# Shaping a nanobody against an ArsR family regulator

The target, an ArsR family transcriptional regulator from Gammaproteobacteria: MSLNPTDLFNLLADETRLRSLLLMQAEGELCVCELTHALEMSQPKVSRHLAALRHYQVVRTRRESNWIYYRLSPELPEWAAEILKTADRAASRTEPYTTDRGRLNTAPSRAECLDSA

The starting nanobody: EVQLVESGGGLVKPGGSLRLSCAASGFDSSDYNMAWFRQAPGKEREFVSAITRLLRTRYADSVKGRFTISRDNAKNSLYLQMNSLRAEDTAVYYCAAAFGYISLDDIDYWGQGTLVTVSS

Predicted structure:
């Protein structure tokens, strides 16, 4: 499935998905419990949005031990990557994105991700 | 023009220490995740360490406990403190910047490299 611009803009129009993507950009990769902590949202809600991002191949997963990590797909077209870079520059010093990033610094360690609720 | 310039490499005896520096210019390094990679002669370039925009760090297993990565966003610079150096640490060390995930395929900018030789 190829990503067209309308798909990307529809994905980005949701604040939960945008906040999730900007956190992944800043950290490189994150698991669901890190995202739920940073966003202050329920795991089912975050997981649903991550599934949407994965469906359009905007994010990809990797497995390490018992952990599944999400990251921006390395196969994103250059035009899509540039849009995300521009969105980050516009958002990264404003709310709620600043507070999201602050909360991520207090999130449980990746080793604790399986045990958190 | 974007540039990453490494310095601090040289010859050191086993067990010694070196501190590598990487000066960034032409872009704001605080917008990037930063990393060190190395390449020994005849081998593929390999990951050494990374530090994210949020200051969280990762290390290759072979260097954990001996190397410490840090960054100074005010000076637009990245550092690698290398202690307890071994012969197998001999390589050209490269500074790298990426907007997102740090891996060989995702690096946006590379430095030219600085040679570290660990030898009696």

The site spans target helices and loops, including Gln25 to Glu34 and Leu84 to Asn105, plus a strand carrying Arg71 and Leu72. The binder meets it with three loops, CDR1, CDR2 and CDR3. Numbering runs sequentially along each chain, without an antibody scheme, and every replacement is in the binder.

All structures and outcomes here are computed predictions, not measurements.

## Aspartate 28 to threonine

Does losing this CDR1 charge matter?

Result: The predicted effect is neutral, so the starting design remains the running best. Asp28 only grazes target Arg93, and threonine makes no lasting contact.

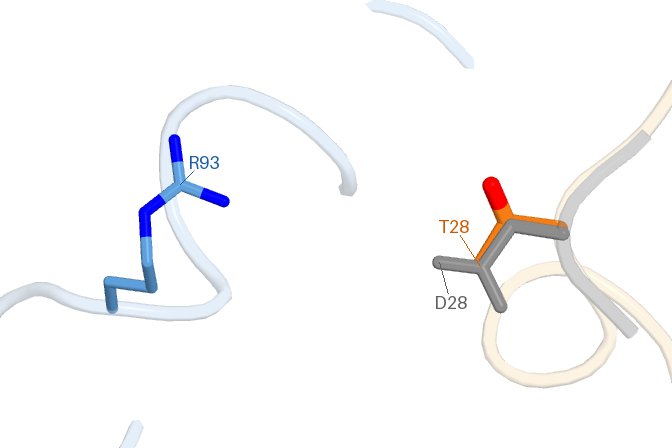
Aspartate 28 to threonine beside target Arg93, with the old side chain gray, the new one orange and the target blue. Here and below, any dashes link polar atoms that lie close in one sampled model; a bond that most other predictions lack is treated as absent in the text.

## Arginine 53 to glutamine

How does a neutral amide fare in CDR2?

Result: The modelled interface improves, and this mutant becomes the running best. Arg53 forms a salt bridge with target Asp88 but lies near the target's positive Arg101. Glutamine gives up the bridge and hydrogen-bonds to target Gln25 and Arg101, while its backbone bonds to that of Ala26. Trading repulsion for hydrogen bonds probably explains the gain.

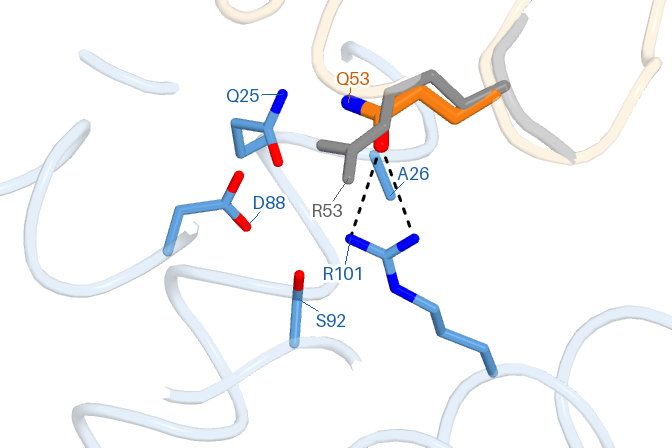
Arginine 53 to glutamine, with target Gln25, Ala26, Asp88 and Arg101.

## Phenylalanine 99 to glutamine, tyrosine 101 to serine

Can polar side chains replace two CDR3 rings?

Result: The modelled interface deteriorates sharply. In the running best, Phe99 nestles among target Gln25, Leu72, Leu84, Lys85 and Asp88, while Tyr101 covers target Gly28, Glu29 and Arg71. The mutant cannot be placed reliably, so its contacts are unknown.

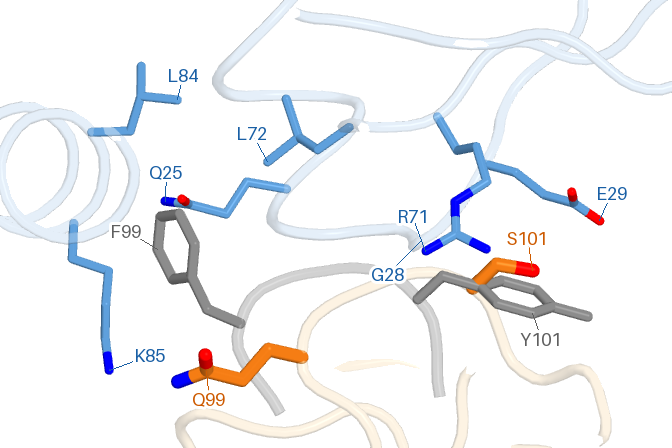
Phenylalanine 99 to glutamine and tyrosine 101 to serine, with target Arg71, Leu72 and Leu84.

## Serine 30 to proline, arginine 56 to leucine

What do nonpolar replacements in CDR1 and CDR2 do?

Result: The predicted effect is strongly negative. Proline loses serine's hydrogen bond to target Arg93, and binder Asp28 loses a salt bridge there. Leucine still touches target Glu27 but cannot reproduce arginine's bridges to Glu27 and Glu34. Either replacement could be responsible.

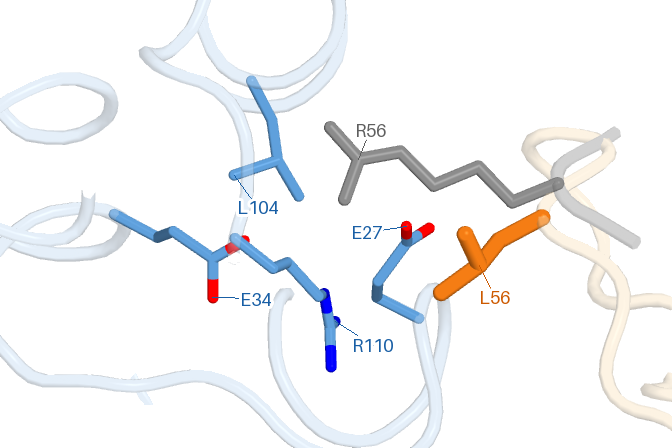
Arginine 56 to leucine, with target Glu27 and Glu34.

## Arginine 56 to asparagine, phenylalanine 99 to asparagine

Does asparagine suit these CDR2 and CDR3 positions?

Result: The modelled interface deteriorates greatly. Asn56 hydrogen-bonds to target Glu27, but the salt bridges disappear. Of the ring's target partners, Asn99 retains only Lys85. Charge pairing and hydrophobic contact go together, so their costs cannot be separated.

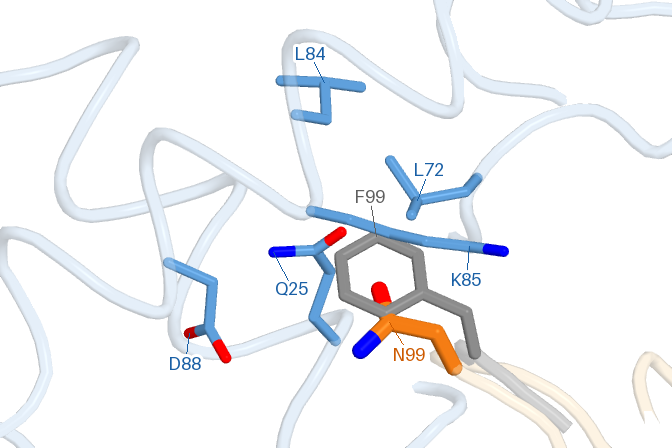
Phenylalanine 99 to asparagine, with target Leu72, Leu84 and Lys85.

## Phenylalanine 99 to glutamine

What does this CDR3 replacement do alone?

Result: Its predicted effect is strongly negative. Glutamine keeps contact with target Lys85 but leaves Leu72 and Leu84. Binder Asp31 and Gln53 lose hydrogen bonds to target Gln25, although binder Gly100 gains one. The leucine-lined patch appears to need a hydrophobic partner.

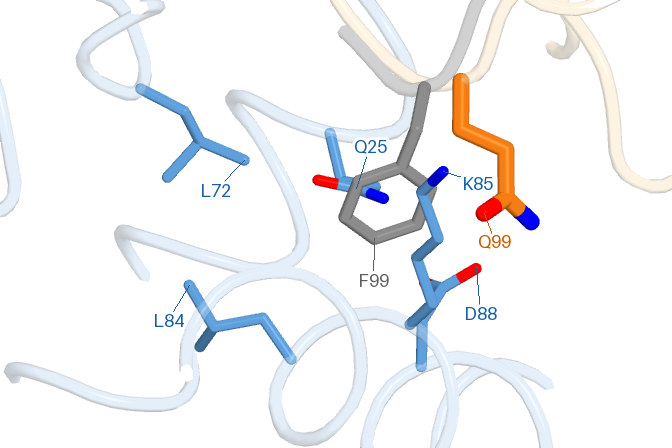
Phenylalanine 99 to glutamine, with target Gln25, Leu72, Leu84 and Lys85.

## Asparagine 33 to tyrosine, tyrosine 101 to leucine

What if CDR1 gains a ring and CDR3 loses one?

Result: The modelled interface deteriorates severely. In the running best, Asn33 hydrogen-bonds to the backbone of target Gln25, and Tyr101 rests against the adjoining loop. No dependable arrangement emerges for the mutant, leaving the cause unresolved.

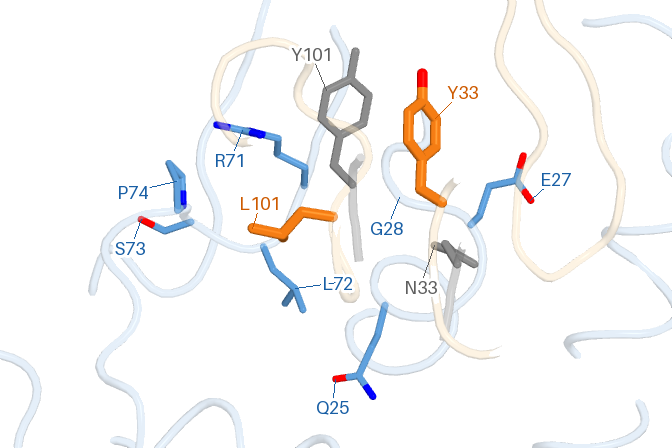
Asparagine 33 to tyrosine and tyrosine 101 to leucine, with target Gln25, Gly28 and Arg71.

## Tyrosine 101 to serine

Is a hydroxyl without the ring enough in CDR3?

Result: The predicted effect is negative. Serine touches and hydrogen-bonds to target Arg71 but no longer reaches Gly28 or Glu29. Elsewhere, some polar links to target Arg93 and Arg101 vanish. Tyrosine's broad face seems more useful than the new bond.

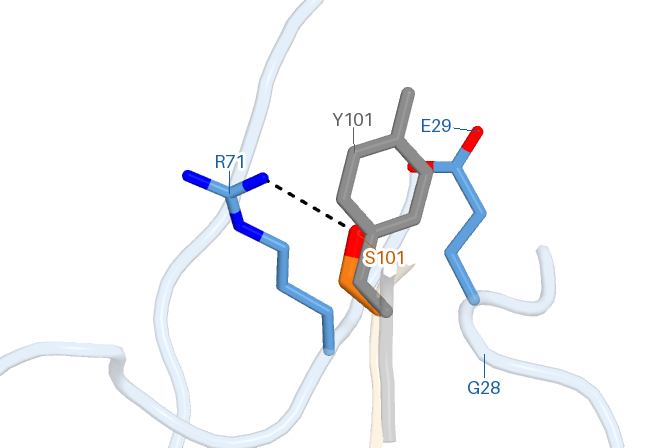
Tyrosine 101 to serine, with target Gly28, Glu29 and Arg71.

## Leucine 54 to alanine, aspartate 106 to phenylalanine

What follows from less bulk in CDR2 and more in CDR3?

Result: The modelled interface deteriorates sharply. Leu54 fits against target Ala26, Glu27, Arg101 and Leu104, an area alanine only skims. Phe106 keeps aspartate's contact with target Pro74 but loses its salt bridge to Arg71. Leucine's lost packing is a plausible cause, though it is not isolated.

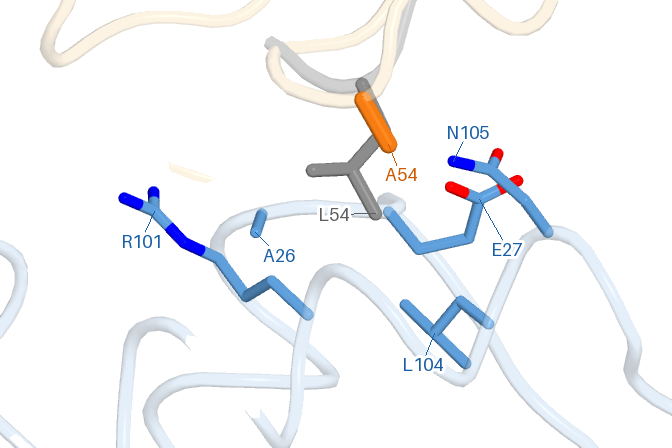
Leucine 54 to alanine, with target Ala26, Glu27, Arg101 and Leu104.

## Arginine 56 to aspartate

What does reversing this CDR2 charge do?

Result: The predicted effect is strongly negative, and the mutant has no trustworthy placement. Arginine pairs with target Glu27 and Glu34, both of which would probably repel aspartate.

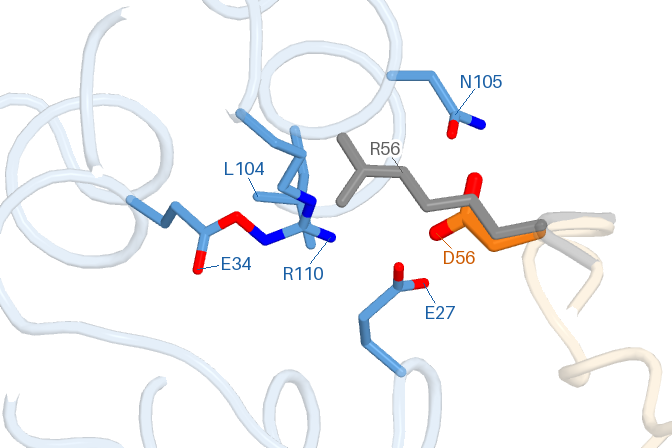
Arginine 56 to aspartate, overlaid on the running best's pose, with target Glu27 and Glu34.

## Threonine 52 to serine, aspartate 106 to serine

Does serine suit these CDR2 and CDR3 positions?

Result: The modelled interface improves, and both replacements join Gln53 in the running best. Ser52 preserves threonine's contact and hydrogen bond with target Glu27. Ser106 loses the bridge to target Arg71 and only brushes Pro74, against which binder Asp105 now settles. These contacts do not clearly explain the gain, and neither replacement can take sole credit.

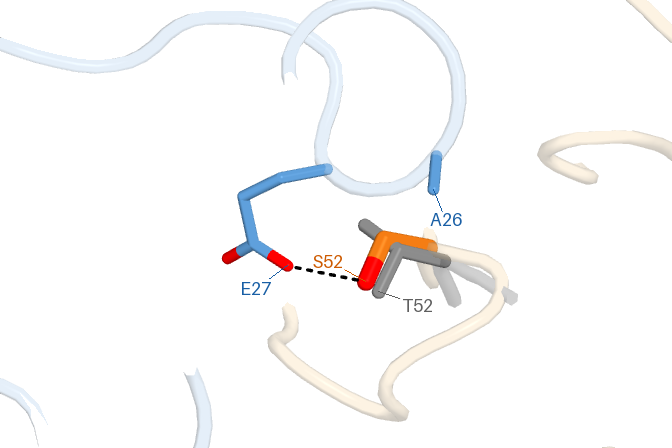
Threonine 52 to serine, with target Ala26 and Glu27.

## Glutamine 53 to arginine

How does the original CDR2 residue fare in this background?

Result: The predicted effect is negative. Arginine regains the bridge to target Asp88 and keeps the bonds to Gln25 and Ala26. However, a like-charge encounter replaces the hydrogen bond to target Arg101, suggesting that this neighbor drives the preference for glutamine.

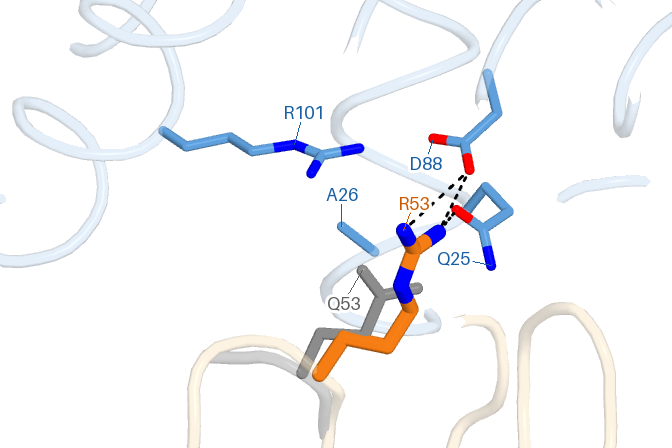
Glutamine 53 to arginine, with target Asp88 and Arg101.

## Aspartate 31 to glutamate, asparagine 33 to methionine

What do longer CDR1 side chains bring?

Result: A large deterioration of the modelled interface follows. The salt bridge from position 31 moves from target Arg93 to Arg89. Methionine leans on target Glu27 and Gly28 but lacks asparagine's bond to the Gln25 backbone. Binder Leu54, Phe99 and Asp105 also lose contacts, so the pair may disturb the wider fit.

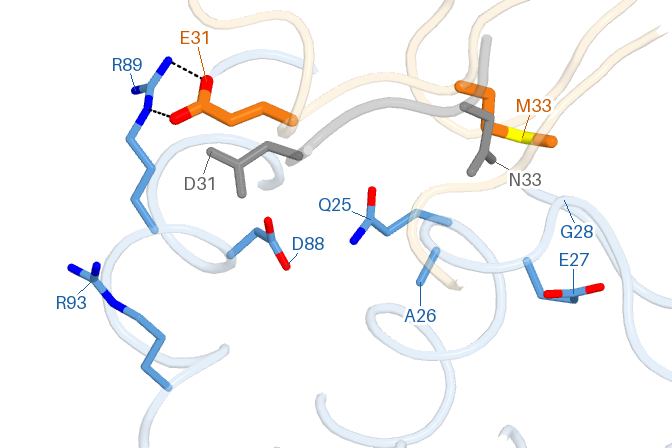
Aspartate 31 to glutamate and asparagine 33 to methionine, with target Gln25, Arg89 and Arg93.

## Aspartate 108 to glutamate

Does the length of this CDR3 acid matter?

Result: The modelled interface is essentially unchanged, and the running best keeps Asp108. Either acid bridges to target Lys85. Glutamate also approaches the target's negative Glu82, with no evident net cost.

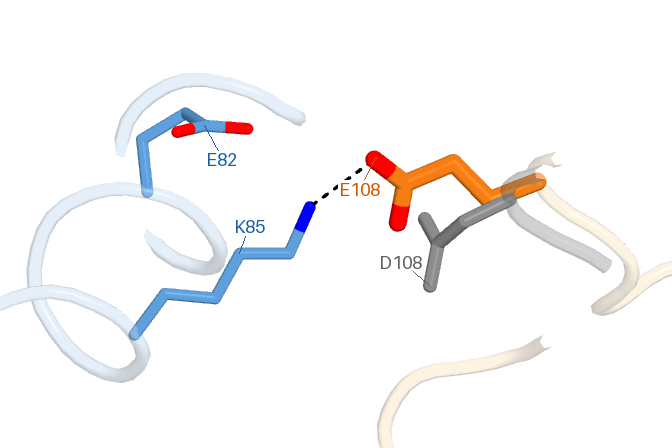
Aspartate 108 to glutamate, with target Glu82 and Lys85.

## Serine 52 to threonine, phenylalanine 99 to tryptophan

How does a restored CDR2 methyl group combine with a larger CDR3 ring?

Result: The predicted effect is negative. Threonine engages target Glu27 as serine does, while tryptophan keeps phenylalanine's partners and adds hydrogen bonds to target Gln25 and Asp88. However, binder Asp31 loses its bridge to target Arg93, and binder Asp105 leaves target Pro74. Those losses may outweigh the new bonds, and either replacement could contribute.

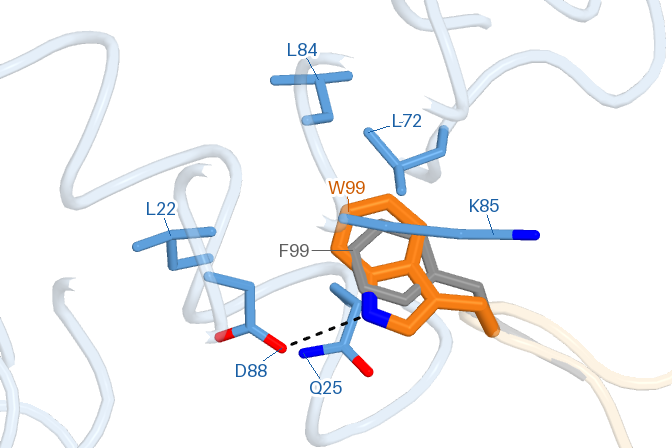
Phenylalanine 99 to tryptophan, with target Gln25, Leu72, Leu84 and Asp88.

## Glutamine 53 to tryptophan, glycine 100 to leucine

What happens when CDR2 and CDR3 both gain bulk?

Result: The modelled interface deteriorates severely, with no credible placement for the mutant. Tryptophan removes the amide that bonds to target Gln25 and Arg101. Leucine adds a side chain where glycine lightly meets target Gln25 and Gly28. Crowding at either position is possible.

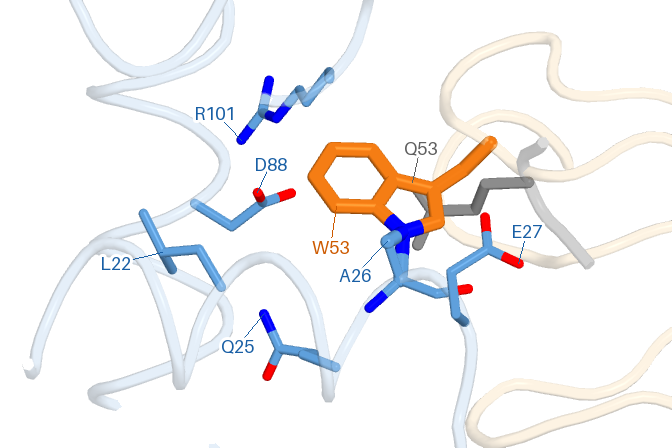
Glutamine 53 to tryptophan, with target Gln25, Ala26 and Arg101.

## Tyrosine 101 to serine, serine 106 to glutamate

How does CDR3 respond to losing a ring and gaining an acid?

Result: The predicted effect is strongly negative. Ser101 again bonds to target Arg71 while leaving Gly28 and Glu29. Glu106 bridges to target Arg60 and Arg71 and rests on Pro74, which binder Asp105 releases. The added salt bridges apparently fail to compensate for the lost packing.

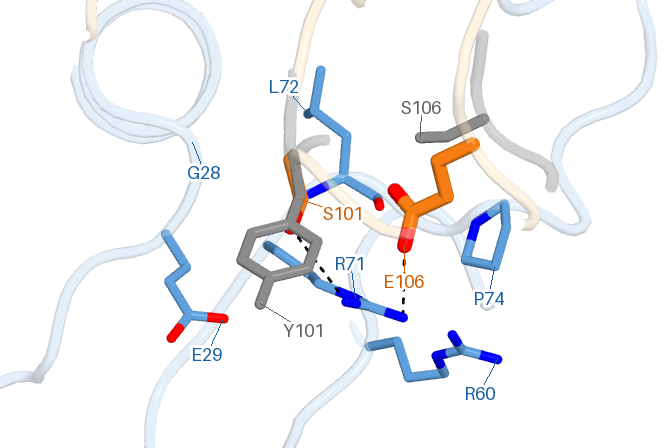
Tyrosine 101 to serine and serine 106 to glutamate, with target Glu29, Arg60 and Arg71.

## Glycine 100 to alanine

What difference does one methyl group make in CDR3?

Result: The modelled interface deteriorates greatly. Alanine reaches target Leu72, but binder Gln53 loses its bond to target Gln25, and binder Leu54 parts from target Glu27. Glycine's small size or backbone freedom may let the loops seat together.

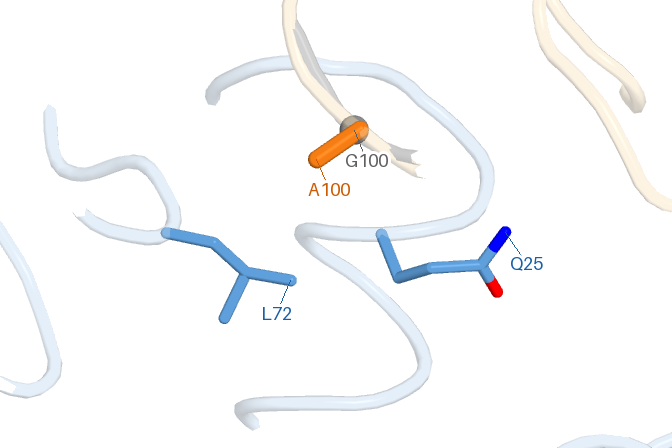
Glycine 100 to alanine, with target Gln25 and Leu72.

## The overall best

The best design carries threonine 52 to serine, arginine 53 to glutamine and aspartate 106 to serine. Its interface is confidently modelled and greatly improves on the start.

The final sequence: EVQLVESGGGLVKPGGSLRLSCAASGFDSSDYNMAWFRQAPGKEREFVSAISQLLRTRYADSVKGRFTISRDNAKNSLYLQMNSLRAEDTAVYYCAAAFGYISLDSIDYWGQGTLVTVSS

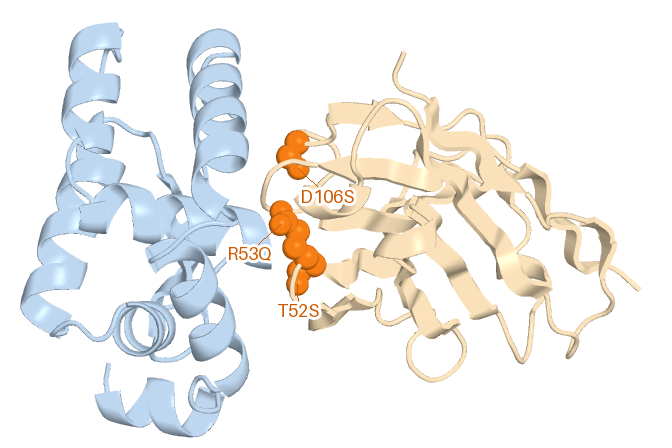
The final complex, with the target pale blue, the binder pale orange and side chains that differ from the start as orange spheres.

## What this target wants from a binder

In the binder's CDR3, the predictions favor phenylalanine at 99 against target Leu72 and Leu84, glycine at 100, and tyrosine at 101 across target Gly28, Glu29 and Arg71. Either acid at 108 can pair with target Lys85.

In CDR2, they favor neutral, hydrogen-bonding glutamine at 53 beside target Arg101, and positive arginine at 56 facing target Glu27 and Glu34. Support for hydrophobic leucine at 54 and small serines at 52 and CDR3 position 106 comes only from paired replacements. The same holds in CDR1 for Asp31, which bridges to target Arg93, and Asn33, which bonds to the target backbone.

The predictions argue against smaller polar residues in place of the CDR3 rings, a side chain at 100, arginine at 53 and an acid at 56. An extra salt bridge or hydrogen bond does not guarantee a better modelled interface, especially when existing contacts are lost along the way.